Scientist: This site on 6,7-dimethyl-8-ribityllumazine synthase from Pseudomonadota mixes nonpolar rings with charged side chains and exposed backbone. How does a 64-residue minibinder cover the greasy parts while satisfying the polar ones?

The target is: MYNIAIVTSQFNEPVTHKLTAGAKDFFNQVSEKINVSDYFKVPGAVELPLFCSRLAKTKKYDAILMLGAVIYGETDHYDYVCQQVSYGCQQVALKYDIPVIFGILTCQTAELAFARVGGEKGNKGFSCAKALIETLDELALIE

The starting binder is: DDDDDDRKREVIFVEEIIDDDDNITIWIVVKYYNKDGKPYYYNYEFRYDADTGKWELSVKPFGH

Predicted starting complex, target first:
């Protein structure tokens, strides 16, 4: 049974709340595999890597799910935010040797982001929650 | 004049959420274009407090 932290950025809440709902839906389907699921909120996507680093440092969690949405609005800001969060996610996972799943949407338009949270392309929060459990199951095979 | 009202704008998302206490949140995300033709968005959040029977509007930036 796994201890999982879910951290959702609040900026773009109409999108990000659906990411969290999708993740909850998957975790409810596999509730027998989960001991603890703790939900946290941060203001924006740039706060996700630091917050998740602090959570990983506690050693309480077997994996972390990062949820957020970054939508193109200004050229330089979008690229820098996307680079920060993707690099930060990888760095936390490698430093603390646990899965940190990148469930942050990086989209050119709001419409593309909404399409990923229950539209034609399904729900990214759901699929990332599924990937988190599958990764943990595979890692458990390594001794 | 009606410049801001005549500008291209589009409702791109609407959702209603009713919690366990019958409070209601409605999100209406509206797309606008600046003078350079680049899109920007606002989220119009309407909240109903079931205890007071009153609605509140909050206008929040969206799309960053």

Colleague: We can follow that edit by edit. All structures and outcomes here are computed, not measured.

Scientist: Take Tyr41→His/Gly63→Asn. Binder Tyr41 rests on target Ala110 and hydrogen-bonds to its backbone, while Gly63's backbone bonds to target Asn12.

Colleague: Predicted affinity falls. His41 keeps only the packing, Asn63 merely grazes the target, and binder His64 loses its bond to target Asn12. The lost hydrogen bonds probably matter.

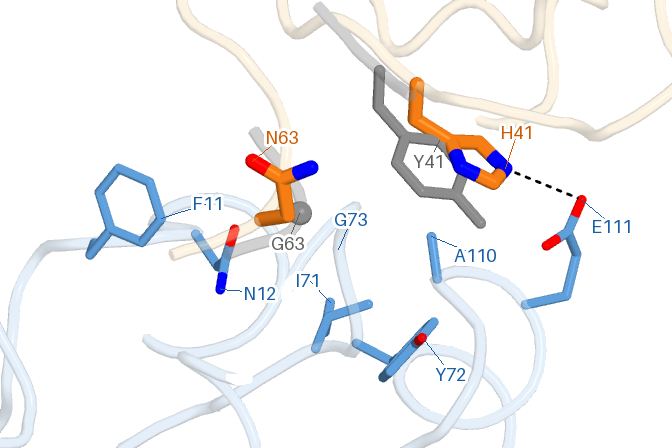
Tyr41→His/Gly63→Asn near target Asn12, Ile71 and Ala110, with old side chains gray, new ones orange and target residues blue. Here and below, any dashes link polar atoms that lie close in one sampled model; the text follows the consensus of the predictions, so the two can differ.

Scientist: And Phe13→Leu/Glu15→Met/Tyr41→Gln/Phe62→Tyr? Phe13 covers target Pro14, Lys18 and Phe114, and Glu15 bonds to target His17 and Lys18. Tyr41 meets target Ala110, while Phe62 nestles among target Asn12, Pro14, Val15, Ile71, Ala110 and Phe114.

Colleague: Predicted affinity falls steeply, and no reliable binding arrangement emerges. With several contacts altered together, no single edit can be blamed.

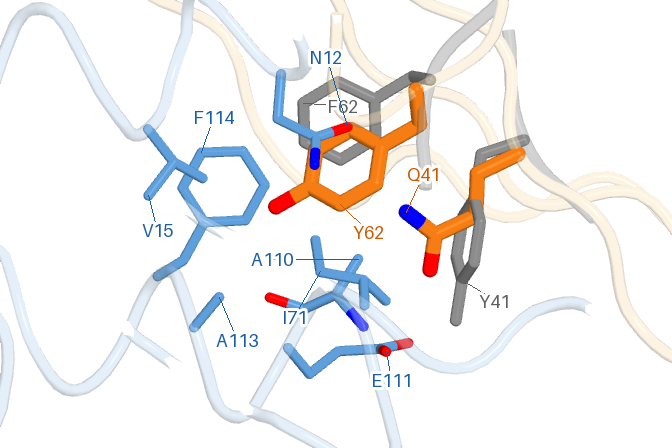
Tyr41→Gln/Phe62→Tyr overlaid on the earlier design's pose, near target Ile71, Ala110 and Phe114.

Scientist: What about Ile12→Met/Phe13→Asp/Glu45→Arg/Pro61→Ala? Besides Phe13's patch, Ile12 touches target Glu111, Glu45 faces the like-charged target Glu13, and Pro61 touches target Phe11.

Colleague: There is a fall in predicted affinity. Met12 keeps its contact, and Asp13 and Arg45 form salt bridges with target Lys18 and Glu13, respectively. These apparently cannot offset the losses, including Phe13's packing on target Pro14 and Pro61's on target Phe11.

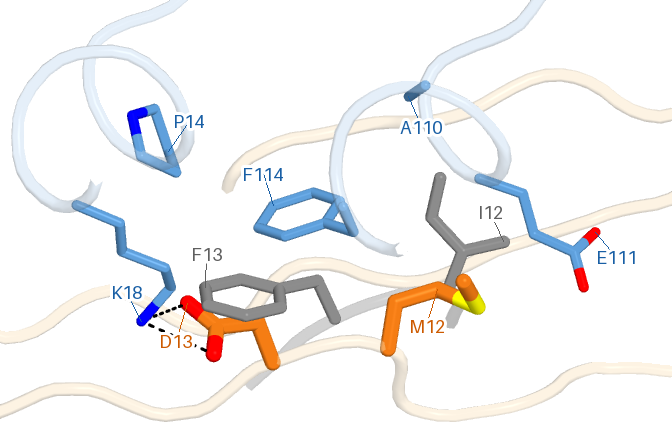
Ile12→Met/Phe13→Asp beside target Pro14, Lys18, Glu111 and Phe114.

Scientist: Suppose Phe62→Arg comes alone, replacing the loop ring that lies against target Pro14 and Ile71?

Colleague: Predicted affinity falls sharply, leaving the binder's placement uncertain. This largely nonpolar hollow probably accommodates a charge poorly.

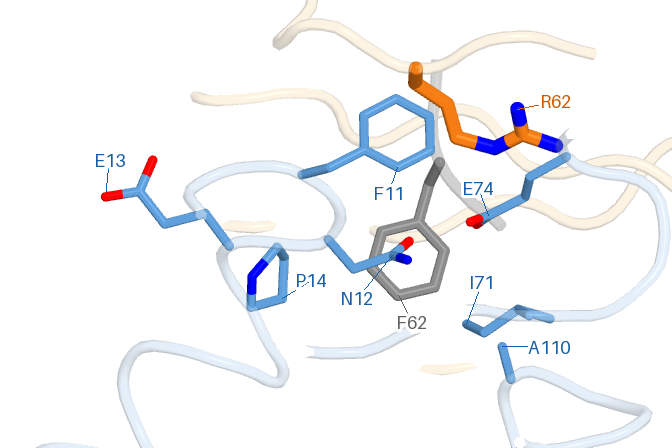
Phe62→Arg among target Asn12, Pro14 and Ile71.

Scientist: How about Val29→Ala, where the binder's second strand touches target Pro14?

Colleague: Predicted affinity falls, with no dependable pose. Alanine is likely too short to cover the proline ring.

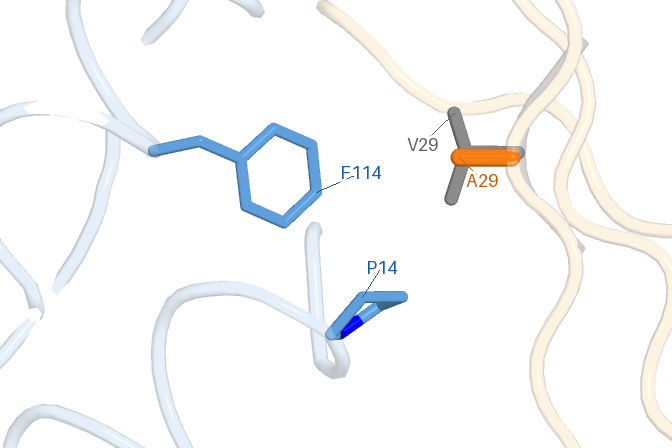
Val29→Ala with target Pro14 and Phe114.

Scientist: And Phe13→Pro, on the first strand, against target Pro14, Lys18 and Phe114?

Colleague: This lowers predicted affinity. Pro13 makes no lasting contact, although binder Val14 now reaches target Phe114. Proline removes the aromatic surface and, lacking a backbone NH, may distort the strand.

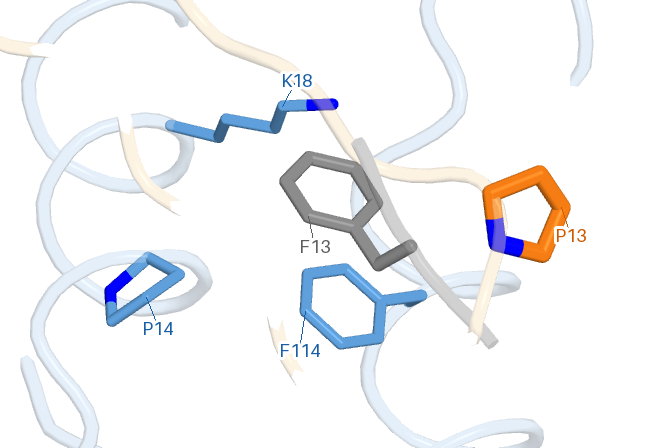
Phe13→Pro facing target Pro14, Lys18 and Phe114.

Scientist: What does Trp27→Tyr/Phe62→Leu do? Trp27 lies across target Glu13, Pro14 and His17, and Phe62 fills the hollow by target Ile71.

Colleague: Predicted affinity rises, so this variant replaces the start as the current lead. Tyr27 keeps that packing and hydrogen-bonds to target Glu13. Leu62 touches only target Asn12, Pro14 and Ile71. Nearby, binder Gly63 gains a backbone bond to target Ile71, and binder His64 trades target Phe11 and Asn12 for Thr75 and His77. The smaller leucine may let the loop settle, though either edit could be responsible.

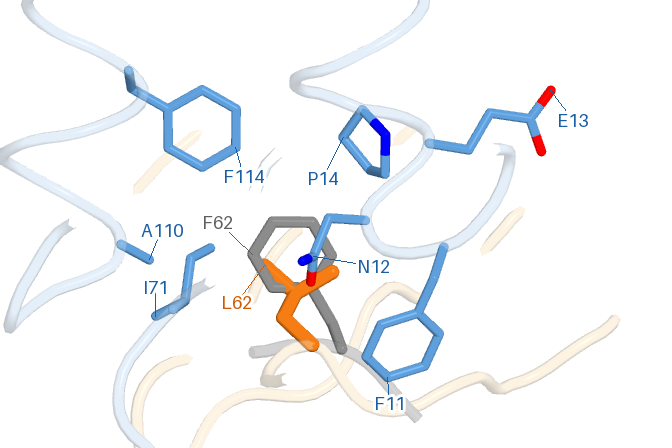
Phe62→Leu amid target Asn12, Pro14 and Ile71.

Scientist: From there, Ile12→Met/Tyr27→Leu? Ile12 sits against target Glu111 and Phe114, and Tyr27 spans target Glu13, Pro14 and His17.

Colleague: The fall in predicted affinity is large, and the binder has no trustworthy placement. Position 27 may need a flat ring against this helix, but methionine could contribute too.

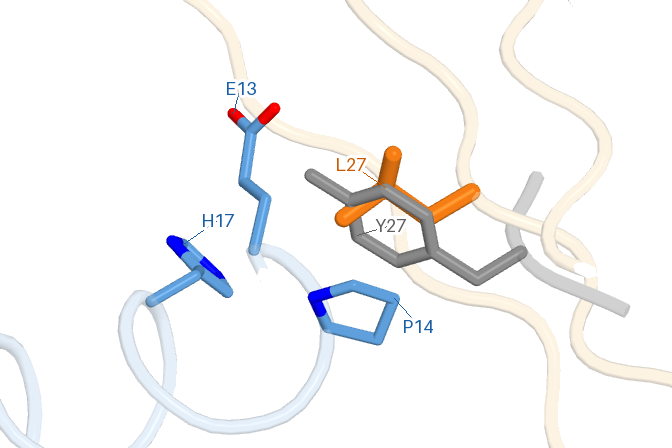
Tyr27→Leu opposite target Glu13, Pro14 and His17.

Scientist: And Pro39→Ile, a third-strand position without a regular target contact?

Colleague: Predicted affinity is essentially unchanged, presumably because isoleucine also stays off the interface. The current lead keeps proline.

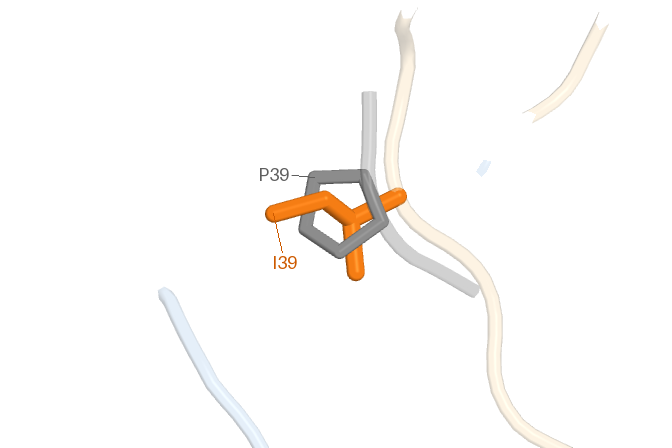
Pro39→Ile, with no target residue close enough to draw.

Scientist: Consider Ile12→Asn/His64→Tyr. Ile12 touches target Glu111 and Phe114. His64 bonds to target Thr75 and the backbone of target Ile71, and leans on target His77 and Tyr78.

Colleague: Predicted affinity falls heavily. Asn12 hydrogen-bonds to target Glu111 but leaves Phe114. Tyr64 loses both bonds and lies against target His77 and Val81. Reduced nonpolar cover and a bulkier chain end could both hurt.

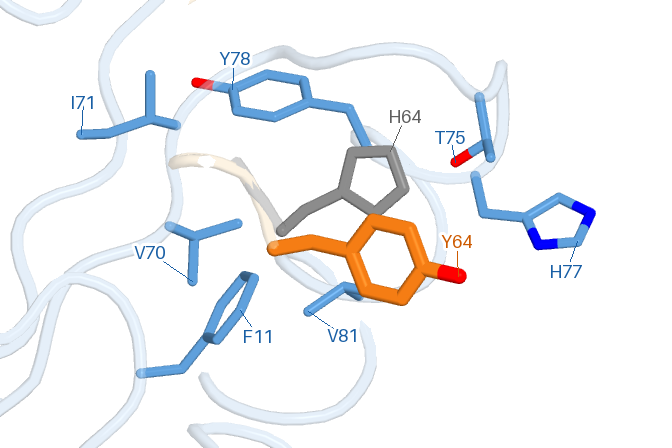
His64→Tyr near target Thr75, His77, Tyr78 and Val81.

Scientist: What of Gly63→Trp, where the binder's backbone bonds to target Asn12 and Ile71?

Colleague: Predicted affinity falls. Of those bonds, only the one to target Asn12 survives, suggesting that glycine's small size or flexibility lets the backbones meet.

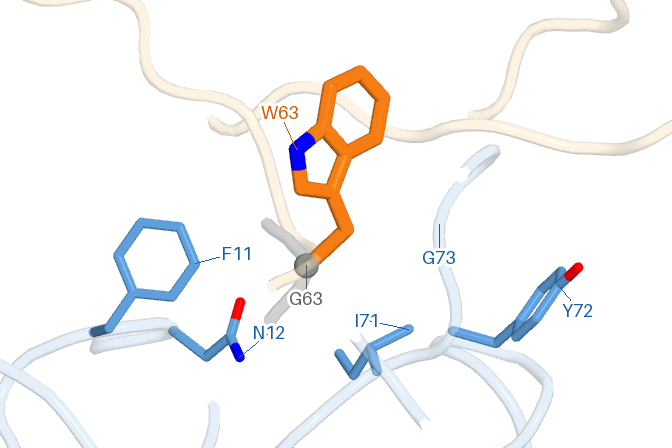
Gly63→Trp beside target Asn12, Ile71 and Tyr72.

Scientist: And His64→Pro, at the terminal residue that bonds to target Ile71 and Thr75 and touches His77 and Tyr78?

Colleague: A rise in predicted affinity makes this the current lead. Pro64 gives up both hydrogen bonds but stays against target His77 and Tyr78. Its compact, rigid ring may fit those aromatics while steadying the binder's tail.

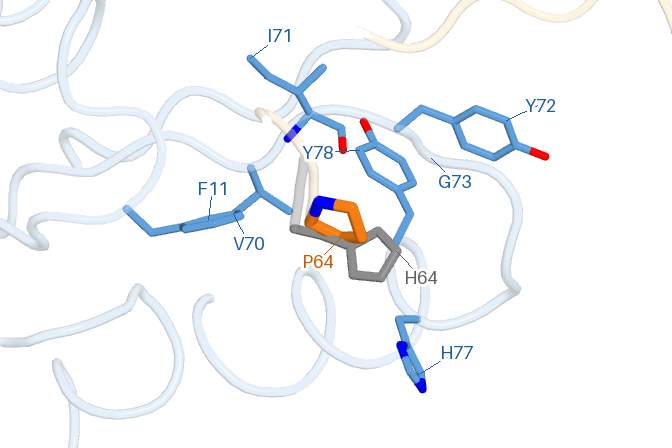
His64→Pro with target Ile71, His77 and Tyr78.

Scientist: How does Glu15→Met/Ile17→Met fare? Glu15 hydrogen-bonds to target His17 and salt-bridges to target Lys18, while binder Ile17 touches that same histidine.

Colleague: Here predicted affinity falls. Met15 simply rests on target Lys18, and Met17 on target His17. Binder Tyr27 and Leu62 also lose touch with target His17 and Pro14, respectively. Losing glutamate's polar bonds is a plausible cause, though it is not isolated.

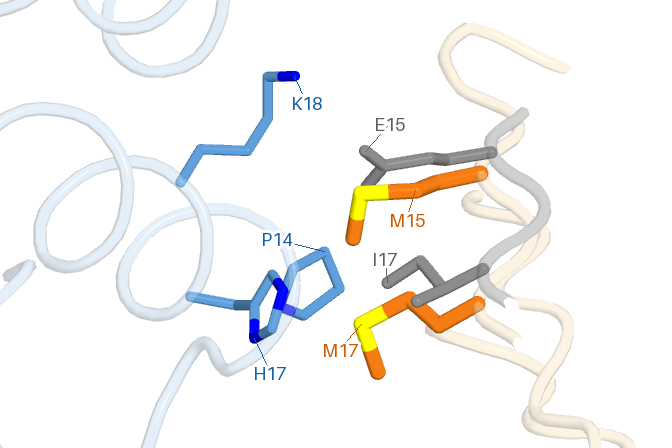
Glu15→Met/Ile17→Met along target Pro14, His17 and Lys18.

Scientist: What about Glu45→Tyr/Leu62→Asn? Glu45 is near target Glu13, and Leu62 sits among target Asn12, Pro14 and Ile71.

Colleague: Predicted affinity falls a long way, with no convincing bound structure. As with arginine, a polar residue at 62 probably suits the hollow badly, although Tyr45 may share the blame.

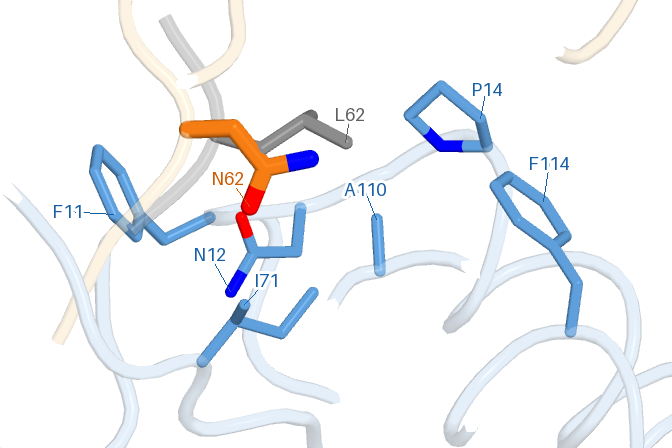
Leu62→Asn near target Asn12, Pro14 and Ile71.

Scientist: And Asp1→Asn/Tyr27→Phe/Glu45→Asp/Leu57→Phe? Asp1 and Leu57 have no consistent target partner. Tyr27 bonds to target Glu13 and covers Pro14 and His17, and binder Glu45 neighbors the same glutamate.

Colleague: Predicted affinity rises, and all four edits enter the current lead. Phe27 retains the packing without the hydrogen bond, so the hydroxyl seems dispensable. Asp45 still faces a like charge, and Asn1 and Phe57 remain off the interface. The contacts don't explain the gain.

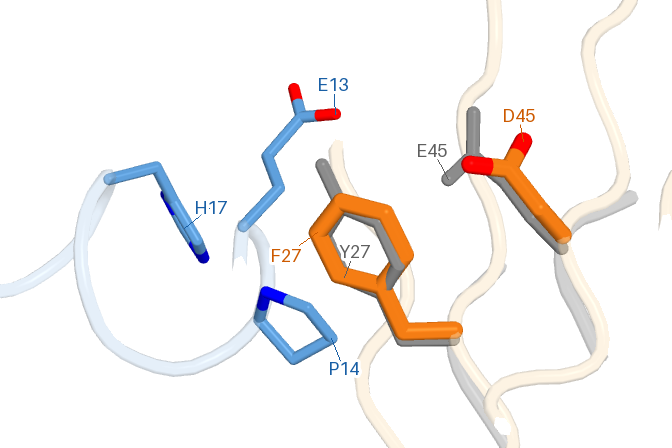
Tyr27→Phe/Glu45→Asp beside target Glu13, Pro14 and His17.

Scientist: What happens with Tyr40→Phe, on the third strand, where tyrosine has no stable target contact?

Colleague: Predicted affinity holds about level, and the edit is not kept. Phe40 only brushes target Glu74, probably too lightly to matter.

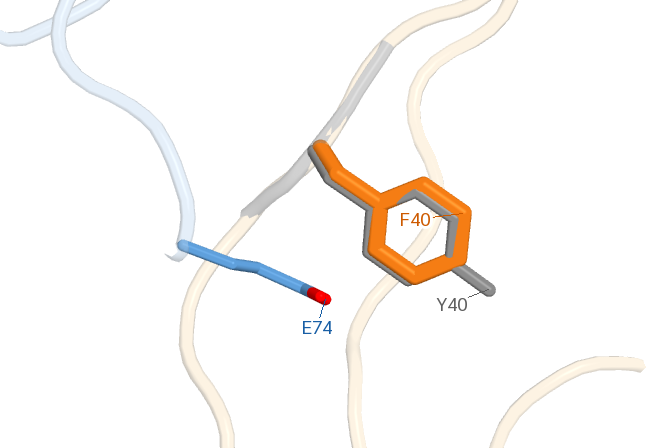
Tyr40→Phe with target Glu74.

Scientist: Which design comes out best overall?

Colleague: The one carrying Asp1→Asn/Trp27→Phe/Glu45→Asp/Leu57→Phe/Phe62→Leu/His64→Pro. Its predicted affinity is far above the start's, and its interface is modelled with confidence.

Its sequence is: NDDDDDRKREVIFVEEIIDDDDNITIFIVVKYYNKDGKPYYYNYDFRYDADTGKWEFSVKPLGP

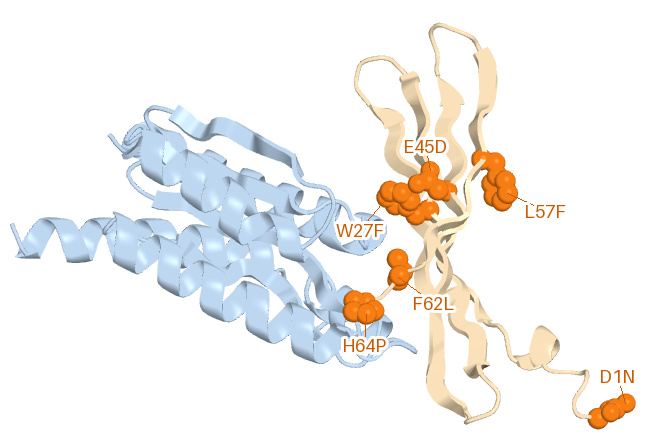
The final complex, with the target pale blue, the binder pale orange and side chains that differ from the start as orange spheres.

Scientist: So what does this target want from a binder?

Colleague: The predictions favor a nonpolar sheet face over target Pro14, His17 and Phe114, built from binder Ile12, Phe13, Ile17, Val29 and an aromatic ring at 27. Polar partners surround it: binder Glu15 for target His17 and Lys18, binder Lys31 and Tyr41 for target Glu111, and binder Arg47 for target Glu13, though Lys31 and Arg47 are never varied.

In the binder's tail, they favor a hydrophobic residue such as leucine at 62, glycine at 63 for backbone bonding to target Ile71, and proline at 64 against target His77 and Tyr78. They disfavor charge at 62, bulk at 63, proline at 13 and a shortened side chain at 29. Combined edits also suggest avoiding polar groups at 62 and keeping Glu15, and they show that extra salt bridges need not raise predicted affinity when packing is lost.